# Designing a nanobody against a TolC family protein

The target is a TolC family protein from a Verrucomicrobiota bacterium, and the sequence used may be just one domain of it.

Target sequence: MTEQKMRDEISRQVVEAFTRFQSLNEQIDAAARALDAAEEGLRLAQTRKDFAVGIVLETIQAEQDLTRTRLDYFKVIVEFNKAQYALSKATGKL

Starting nanobody (VHH): EVQLVESGGGLVQAGGSLRLSCVASGITVDRSTLAWYRQPPGNERDWVATISGDLIAYADSVKGRFTVSRDNAKNTLYLQMNSLEPEDTATYYCWDIRNDIWGQGTLVTVSS

Backbone model:
Amino acid sequence: MTEQKMRDEISRQVVEAFTRFQSLNEQIDAAARALDAAEEGLRLAQTRKDFAVGIVLETIQAEQDLTRTRLDYFKVIVEFNKAQYALSKATGKL
Amino acid sequence: EVQLVESGGGLVQAGGSLRLSCVASGITVDRSTLAWYRQPPGNERDWVATISGDLIAYADSVKGRFTVSRDNAKNTLYLQMNSLEPEDTATYYCWDIRNDIWGQGTLVTVSS
């Protein structure tokens, strides 16, 4: 009875940690793609401005988008770093 | 081929300092997202710090004592460890998160 209850609680903790870890992996992939797109957007805006076909506003918006996307990517990476410890601790209890 | 090689570990007394190095090849440290992890004897790997561009984050347990930096000319990531405590005893690894490449690790032992 008591052993089974402890086994059930450890299994729940492993599932929660694993689910969090999988979610963060998906978020990292999405954030990495967003970062790549934002970098390309800035490059294209700078090219258009250089050839007098773009406008300064386009470049400023692309720079702001890139800055926001870099921060989002970094936050997800740091959360991923923290989550690896939680998963390792939960699986080690089994 | 991406490779990371840690060095600079050793024996140090509590309160002391060490600087670890992670020499990279196959990537550039200034354009990569890299992390320091440590594995205490008999325990799981634990996050220490992450650097990406100008952004740096530290685990609460090392904040204020450890500093990450890099030397782009040597393609090297550093971990400056000050005010070392026996609890900092571990094998220290650097990690390239996007390529999932780990170094071999360098052992730091902090004696009381």
């Amino acid at each position: 009875m008591t052993e089974q209850k402890m086994r059930d609680e450890i299994s729940r903790q492993v599932v929660e940690a694993f689910t969090r870890f999988q979610s963060l992996n998906e978020q990292i992939d999405a954030a990495a793609r967003a970062l790549d797109a934002a970098e390309e957007g800035l490059r294209l805006a700078q090219t258009r401005k250089d050839f007098a076909v773009g406008i300064v506003l386009e470049t400023i918006q692309a720079e702001q988008d890139l800055t926001r996307t870099r921060l989002d990517y970094f936050k997800v990476i740091v959360e991923f770093n923290k989550a690896q410890y939680a998963l390792s601790k939960a699986t080690g209890k089994l | 081929e991406v490779q990371l090689v840690e060095s600079g570990g050793g024996l140090v007394q509590a309160g002391g300092s060490l600087r670890l190095s992670c020499v990279a090849s196959g990537i550039t440290v200034d354009r990569s997202t890299l992390a320091w992890y440590r594995q205490p004897p008999g325990n799981e790997r634990d996050w220490v710090a992450t650097i990406s561009g100008d952004l740096i984050a530290y685990a609460d347990s090392v904040k204020g004592r450890f500093t990450v930096s890099r030397d782009n000319a040597k393609n090297t990531l550093y971990l400056q460890m000050n005010s070392l405590e026996p609890e900092d005893t571990a094998t220290y690894y650097c990690w390239d998160i996007r390529n999932d490449i780990w170094g071999q690790g360098t052992l730091v032992t902090v004696s009381s």

The site is helical, with a nonpolar stretch around target F74, I77 and V78 and a more polar one around N81 and Q84. Swaps are always in the binder, and numbering is sequential along each chain rather than by an antibody scheme. All structures and outcomes here are computed, not measured, so real binding may differ.

## Variant 1

Is the G53E, D100R variant predicted to bind more or less avidly than the starting design?

Result: More avidly, and both swaps are carried forward. Neither original residue has a steady contact. Now E53 in CDR2 forms a salt bridge with target R70, and R100 in CDR3 forms one with target D29. Matching opposite charges probably helps, though the credit cannot be divided between the swaps.

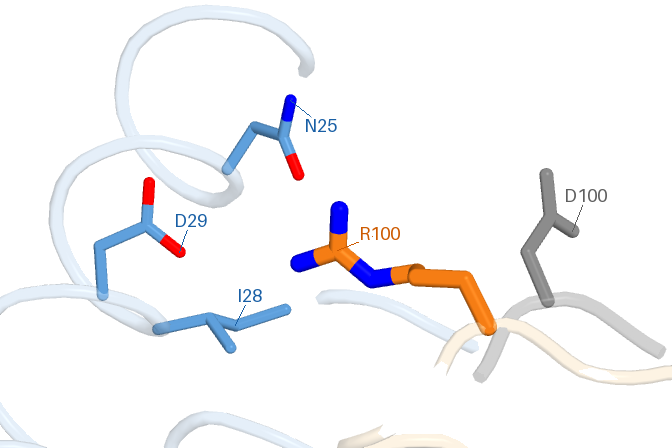
D100R beside target N25, I28 and D29, with the old side chain gray, the new one orange and target residues blue. The close-ups each come from a single predicted structure, whose polar contacts are dashed; the text counts only contacts that most of the models share.

## Variant 2

Does A57I improve predicted binding, or is it a liability?

Result: It's a severe liability, and the best design so far stands. A57 in CDR2 rests against target F74 and V78. With isoleucine, the binder can no longer be placed reliably. A branched side chain may be too large for a space that suits a methyl group.

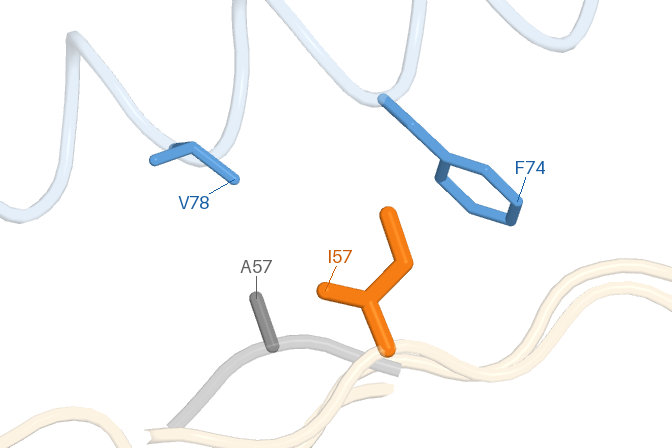
A57I with target F74 and V78.

## Variant 3

Is T33S with L55W favourable or unfavourable for modelled binding?

Result: Strongly unfavourable, so the pair is dropped. T33 in CDR1 lies against target Y73 and I77, and L55 in CDR2 against L71 and F74. The variant has no dependable docked structure, and this pair alone cannot show whether the smaller serine or the bulkier tryptophan is responsible.

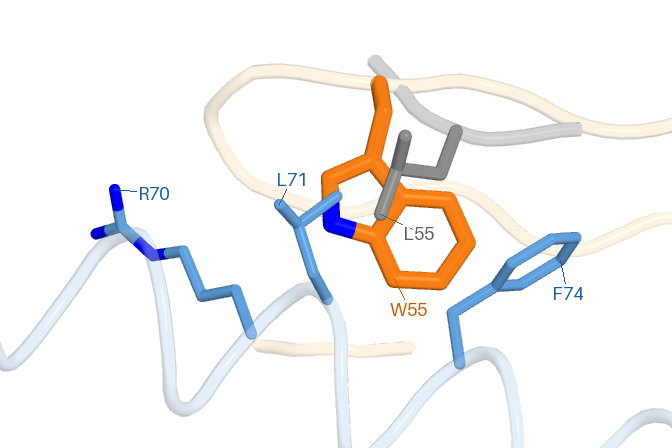
L55W with target R70, L71 and F74.

## Variant 4

With T33S alone, is the binder expected to hold the target more or less avidly than the best design so far?

Result: More avidly, and S33 is kept. The contacts do not readily explain why. Without threonine's methyl group, the residue only grazes target Y73 and I77. Binder R98 gains contact with target A32, but T50 leaves target F74 and E53 approaches the like-charged target E39. The outcome does point to L55W as the likely problem in variant 3.

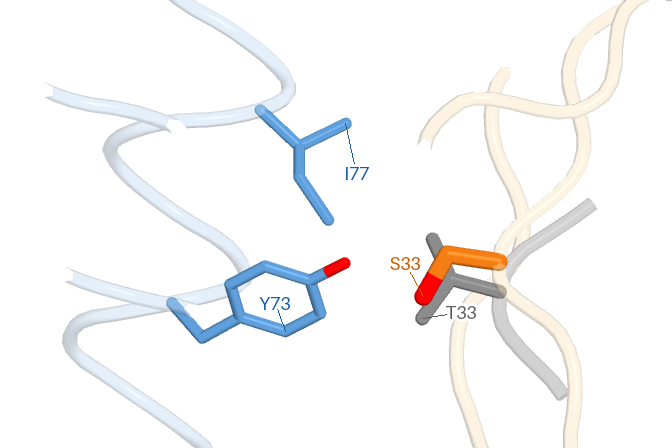
T33S with target Y73 and I77.

## Variant 5

Do L55S and R98M help predicted binding, or hinder it?

Result: They hinder it badly and are discarded, with no trustworthy pose emerging. Serine removes the leucine that covers target L71 and F74. Methionine in CDR3 cannot reproduce R98's salt bridge with target D36 or its hydrogen bond to the backbone of A32. Either loss could matter.

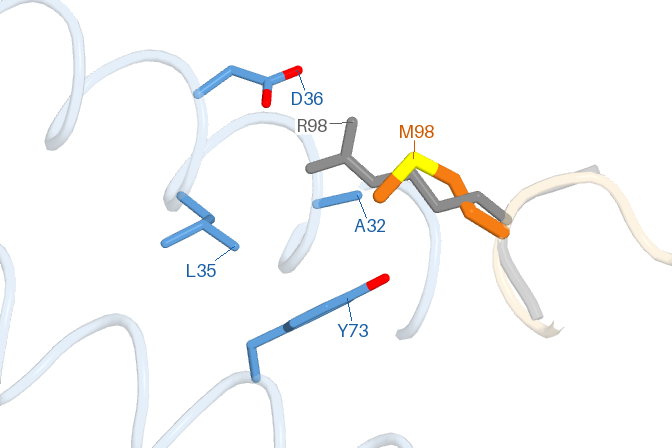
R98M, with the variant overlaid on the earlier pose, near target A32, L35, D36 and Y73.

## Variant 6

Is T50S with R100N computed to be favourable or unfavourable?

Result: Very unfavourable; neither swap stays. T50 in CDR2 hydrogen-bonds to target N81, while R100 hydrogen-bonds to target N25 and pairs with D29. Serine retains a hydroxyl, but asparagine lacks arginine's reach and charge. The binder's placement becomes uncertain, so which contacts survive is unknown.

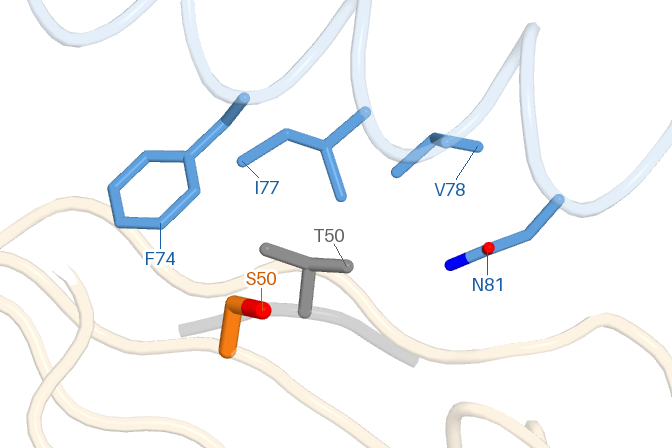
T50S with target F74, I77, V78 and N81.

## Variant 7

Should the S52T, A57T variant bind more or less avidly than the best design so far?

Result: Far less avidly in the prediction, and it is set aside. Both original CDR2 residues touch target F74, and putting branched threonines there leaves no convincing complex. Crowding at position 57 would agree with A57I, although S52T may contribute.

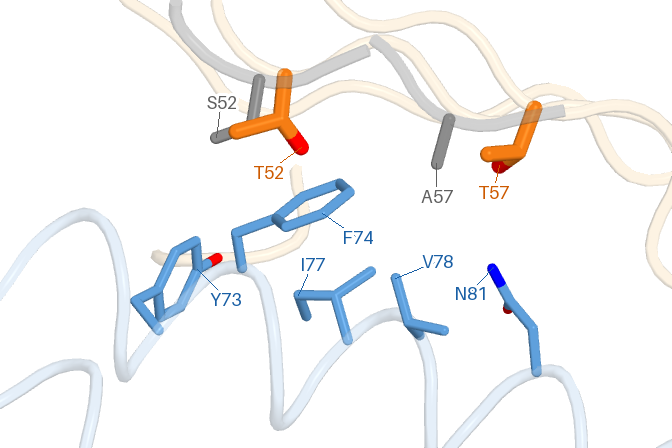
S52T and A57T with target Y73, F74, I77, V78 and N81.

## Variant 8

Is I56V with R100Y a predicted improvement or a liability?

Result: A major liability, so the best design so far is unchanged. I56 in CDR2 only brushes target F74, and valine is a modest trim. Tyrosine removes the charge that pairs R100 with target D29. That seems the likelier cause, but the swaps are not separated and there is no reliable structure to inspect.

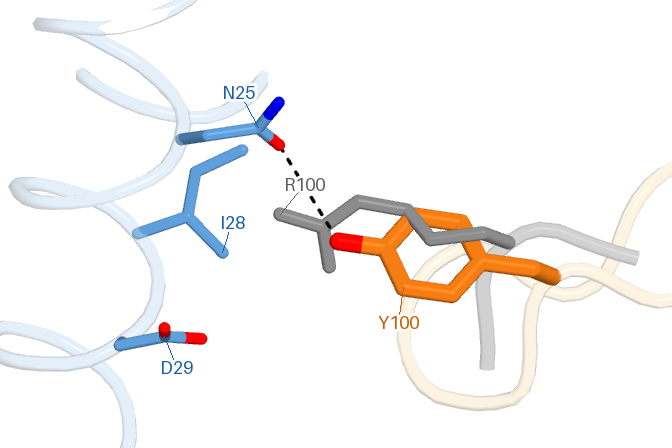
R100Y with target N25, I28 and D29.

## Variant 9

Is S52W favourable or unfavourable for predicted binding?

Result: Neither; it looks neutral and is not adopted here. Serine touches only target F74, whereas tryptophan spreads across L35, R70, Y73 and F74. Binder D54 gains a salt bridge with target R70, and T50 regains target F74. However, E53 no longer lies snugly against R70, and R98 loses its contacts with target A32. Gains and losses may cancel.

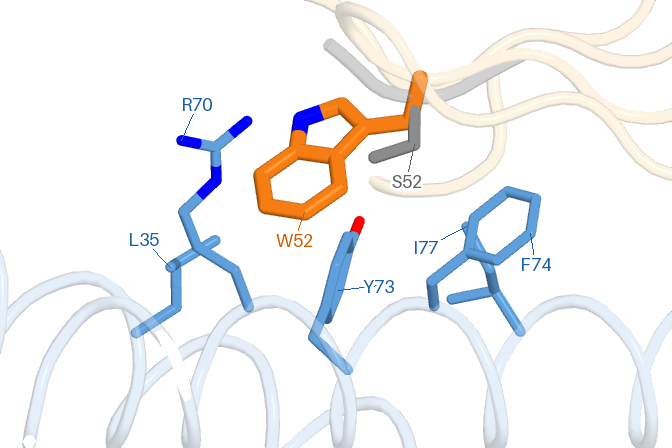
S52W with target L35, R70, Y73, F74 and I77.

## Variant 10

Is the V29F, S52W variant modelled to bind more or less avidly than the best design so far?

Result: More avidly, and both swaps go forward. W52 makes the same contacts as in variant 9, with similar changes around it, and binder W95 adds a hydrogen bond to target N81. V29F is the only difference between the two variants, yet this CDR1 position has no steady target contact before or after. Any benefit is presumably indirect, perhaps through the shape of the loop.

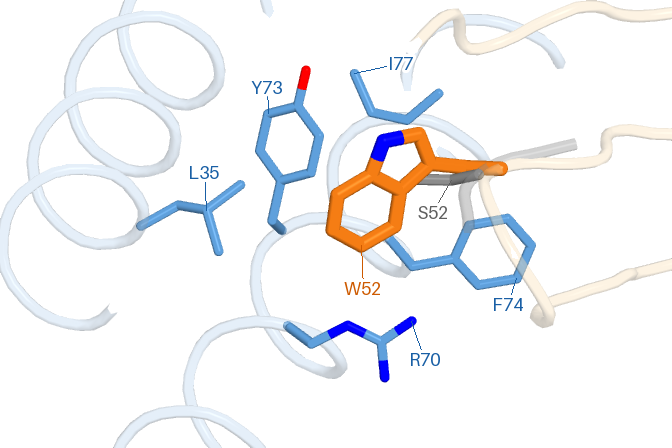
S52W beside target L35, R70, Y73, F74 and I77.

## Variant 11

Does I97L improve computed binding, or is it a liability?

Result: It improves binding and is carried forward. I97 in CDR3 sits against target I77 and F80. Leucine keeps these and also reaches I28, while binder S33 settles against I77 and W95 loses its hydrogen bond to N81. Leucine is the same size but branches farther from the backbone, which seems to fit this nonpolar patch better.

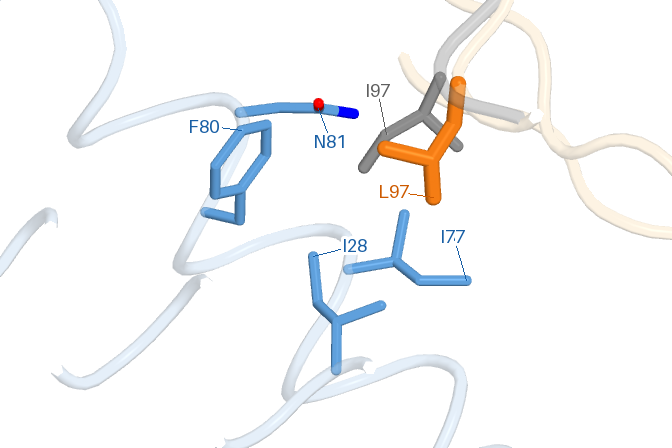
I97L with target I28, I77, F80 and N81.

## Variant 12

Is E53D with L97W expected to be favourable or unfavourable?

Result: Highly unfavourable, and the pair is rejected. Aspartate keeps the charge of E53 but has less reach toward target R70. Tryptophan brings a large, rigid ring to leucine's place among target I28, I77 and F80. Either could be disruptive, and the modelled complex is too uncertain to tell.

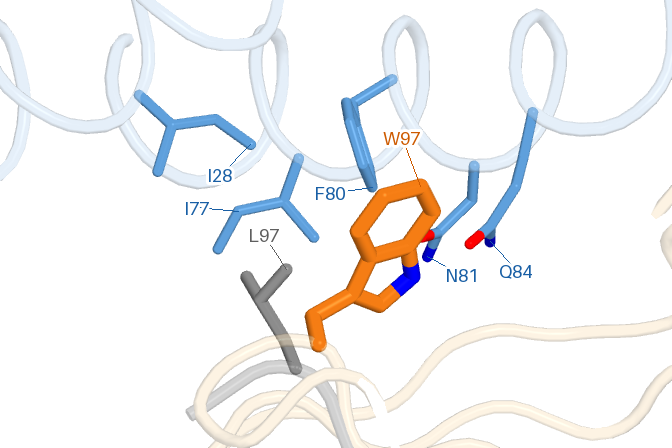
L97W, with the variant overlaid on the earlier pose, near target I28, I77, F80, N81 and Q84.

## Variant 13

Is the S33M, W52L variant predicted to bind more or less avidly than the best design so far?

Result: Much less avidly, so it goes no further. M33 touches target Y73 and F74 instead of I77, while L52 keeps R70 and F74 but loses L35 and Y73. The binder shifts, breaking framework Y37's hydrogen bonds to target N81 and bringing binder R31 near the like-charged R70. A new salt bridge from R98 to target E39 apparently cannot compensate.

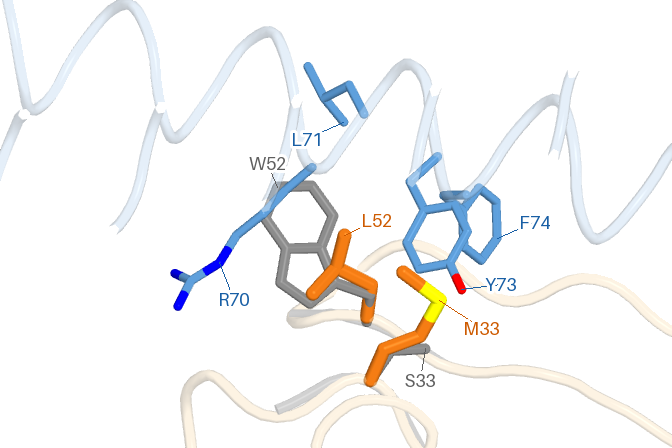
W52L and S33M, with the old binder overlaid on the new pose, near target R70, L71, Y73 and F74.

## Variant 14

Do W52P and I56P benefit modelled binding, or harm it?

Result: They harm it greatly and are not kept. Proline removes W52's broad contact with target L35, R70, Y73 and F74. I56 has little contact to lose, but prolines restrict the backbone and cannot donate backbone hydrogen bonds. A distorted CDR2 could explain why no credible docking is found.

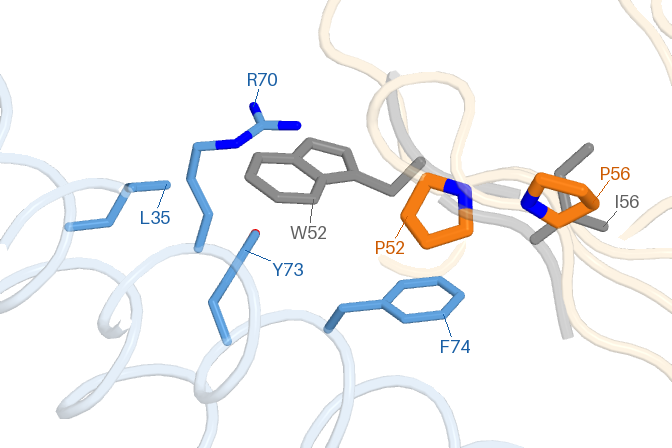
W52P and I56P, with the variant overlaid on the earlier pose, near target L35, R70, Y73 and F74.

## Variant 15

Is L97Y favourable or unfavourable for predicted binding?

Result: Strongly unfavourable, and L97 stays. Tyrosine retains target I77 and F80 and hydrogen-bonds to N81, but loses I28. Binder Y37 gives up its close fit against N81 and its bond to that residue's backbone, and E53 nears target E39, although R98 pairs with target D36. The ring may unsettle its neighbours by more than the new bonds repay.

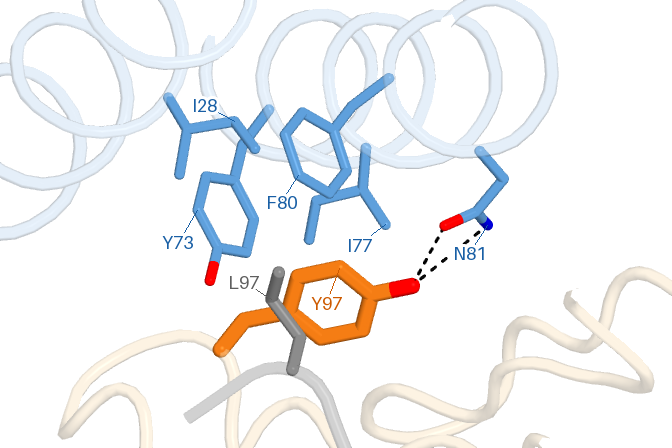
L97Y with target I28, Y73, I77, F80 and N81.

## Variant 16

Is the A57P, R100L variant expected to bind more or less avidly than the best design so far?

Result: Far less avidly, and it is discarded without a well-defined pose. Proline constrains the backbone where A57 meets target F74 and V78, and leucine cannot make R100's hydrogen bond to target N25. Both suspicions agree with earlier losses at these positions, but neither is isolated here.

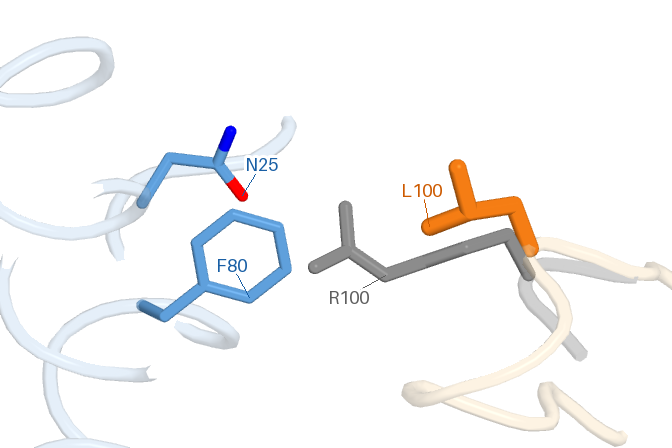
R100L, with the variant overlaid on the earlier pose, near target N25 and F80.

## Variant 17

Does T50H improve predicted binding, or is it a liability?

Result: It's a liability, and T50 remains. Histidine preserves the hydrogen bond to target N81 and the contact with F74, but trades V78 for I77. Binder D46 gains target Y85, while S33, Y37 and W102 lose contact with target I77, Y85 and Q84, respectively. The larger ring probably disturbs the surrounding fit.

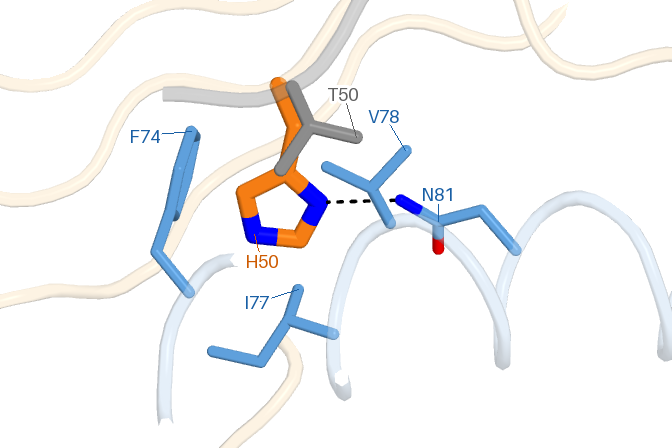
T50H with target F74, I77, V78 and N81.

## Variant 18

Is L55F with L97P computed to be favourable or unfavourable?

Result: Very unfavourable, and neither is retained. F55 keeps target L71 and F74 and adds R70, while W52 gains I77. P97 leaves target I28, I77 and F80 for the polar N81 and Q84, and binder Y37 loses its hydrogen bond to Q84. Vacating the nonpolar patch seems the likelier cause, though F55 is not tested alone.

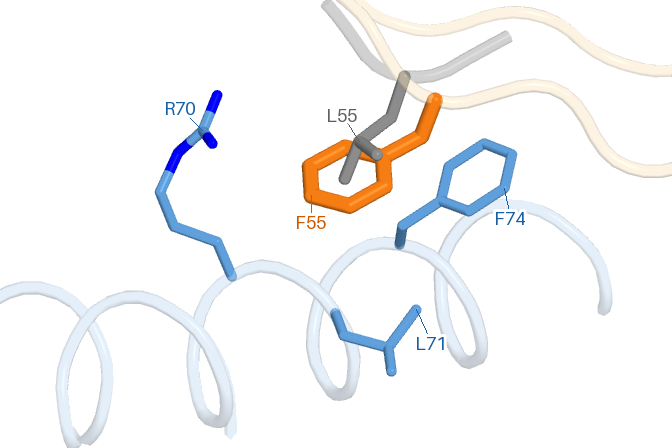
L55F with target R70, L71 and F74.

## The final design

The best design overall is variant 11, carrying V29F, T33S, S52W, G53E, I97L and D100R. Its predicted binding is far better than that of the start, with moderate confidence in the modelled interface.

Final sequence: EVQLVESGGGLVQAGGSLRLSCVASGITFDRSSLAWYRQPPGNERDWVATIWEDLIAYADSVKGRFTVSRDNAKNTLYLQMNSLEPEDTATYYCWDLRNRIWGQGTLVTVSS

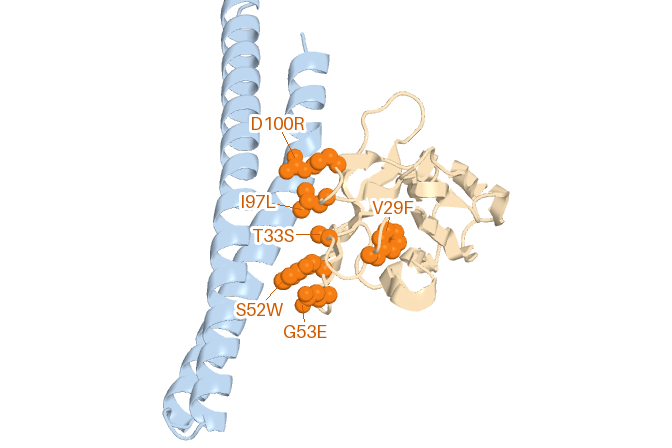
The whole final complex, with the target pale blue, the binder pale orange and side chains that differ from the start as orange spheres.

## What this target wants from a binder

The predictions favour close nonpolar packing along the target's helices. Binder T50, W52, L55 and A57 surround target F74, with W52 helping only when accompanied by F29. Leucine is the preferred side chain among those tried at 97, covering target I28, I77 and F80, and a small serine suits position 33.

Polar contacts complete the interface. Binder Y37 and T50 hydrogen-bond to target N81, acidic E53 and D54 pair with target R70, and the long R100 reaches target N25. Framework W47 covers target V78 and K82, and D46 pairs with K89, though these framework residues are never varied.

The predictions argue against isoleucine at 57, tyrosine at 97, histidine at 50 and probably tryptophan at 55. Replacing R100 or introducing loop prolines also fares badly, but only paired swaps support that warning. An added contact appears worthwhile only if the existing fit, especially around target N81, survives it.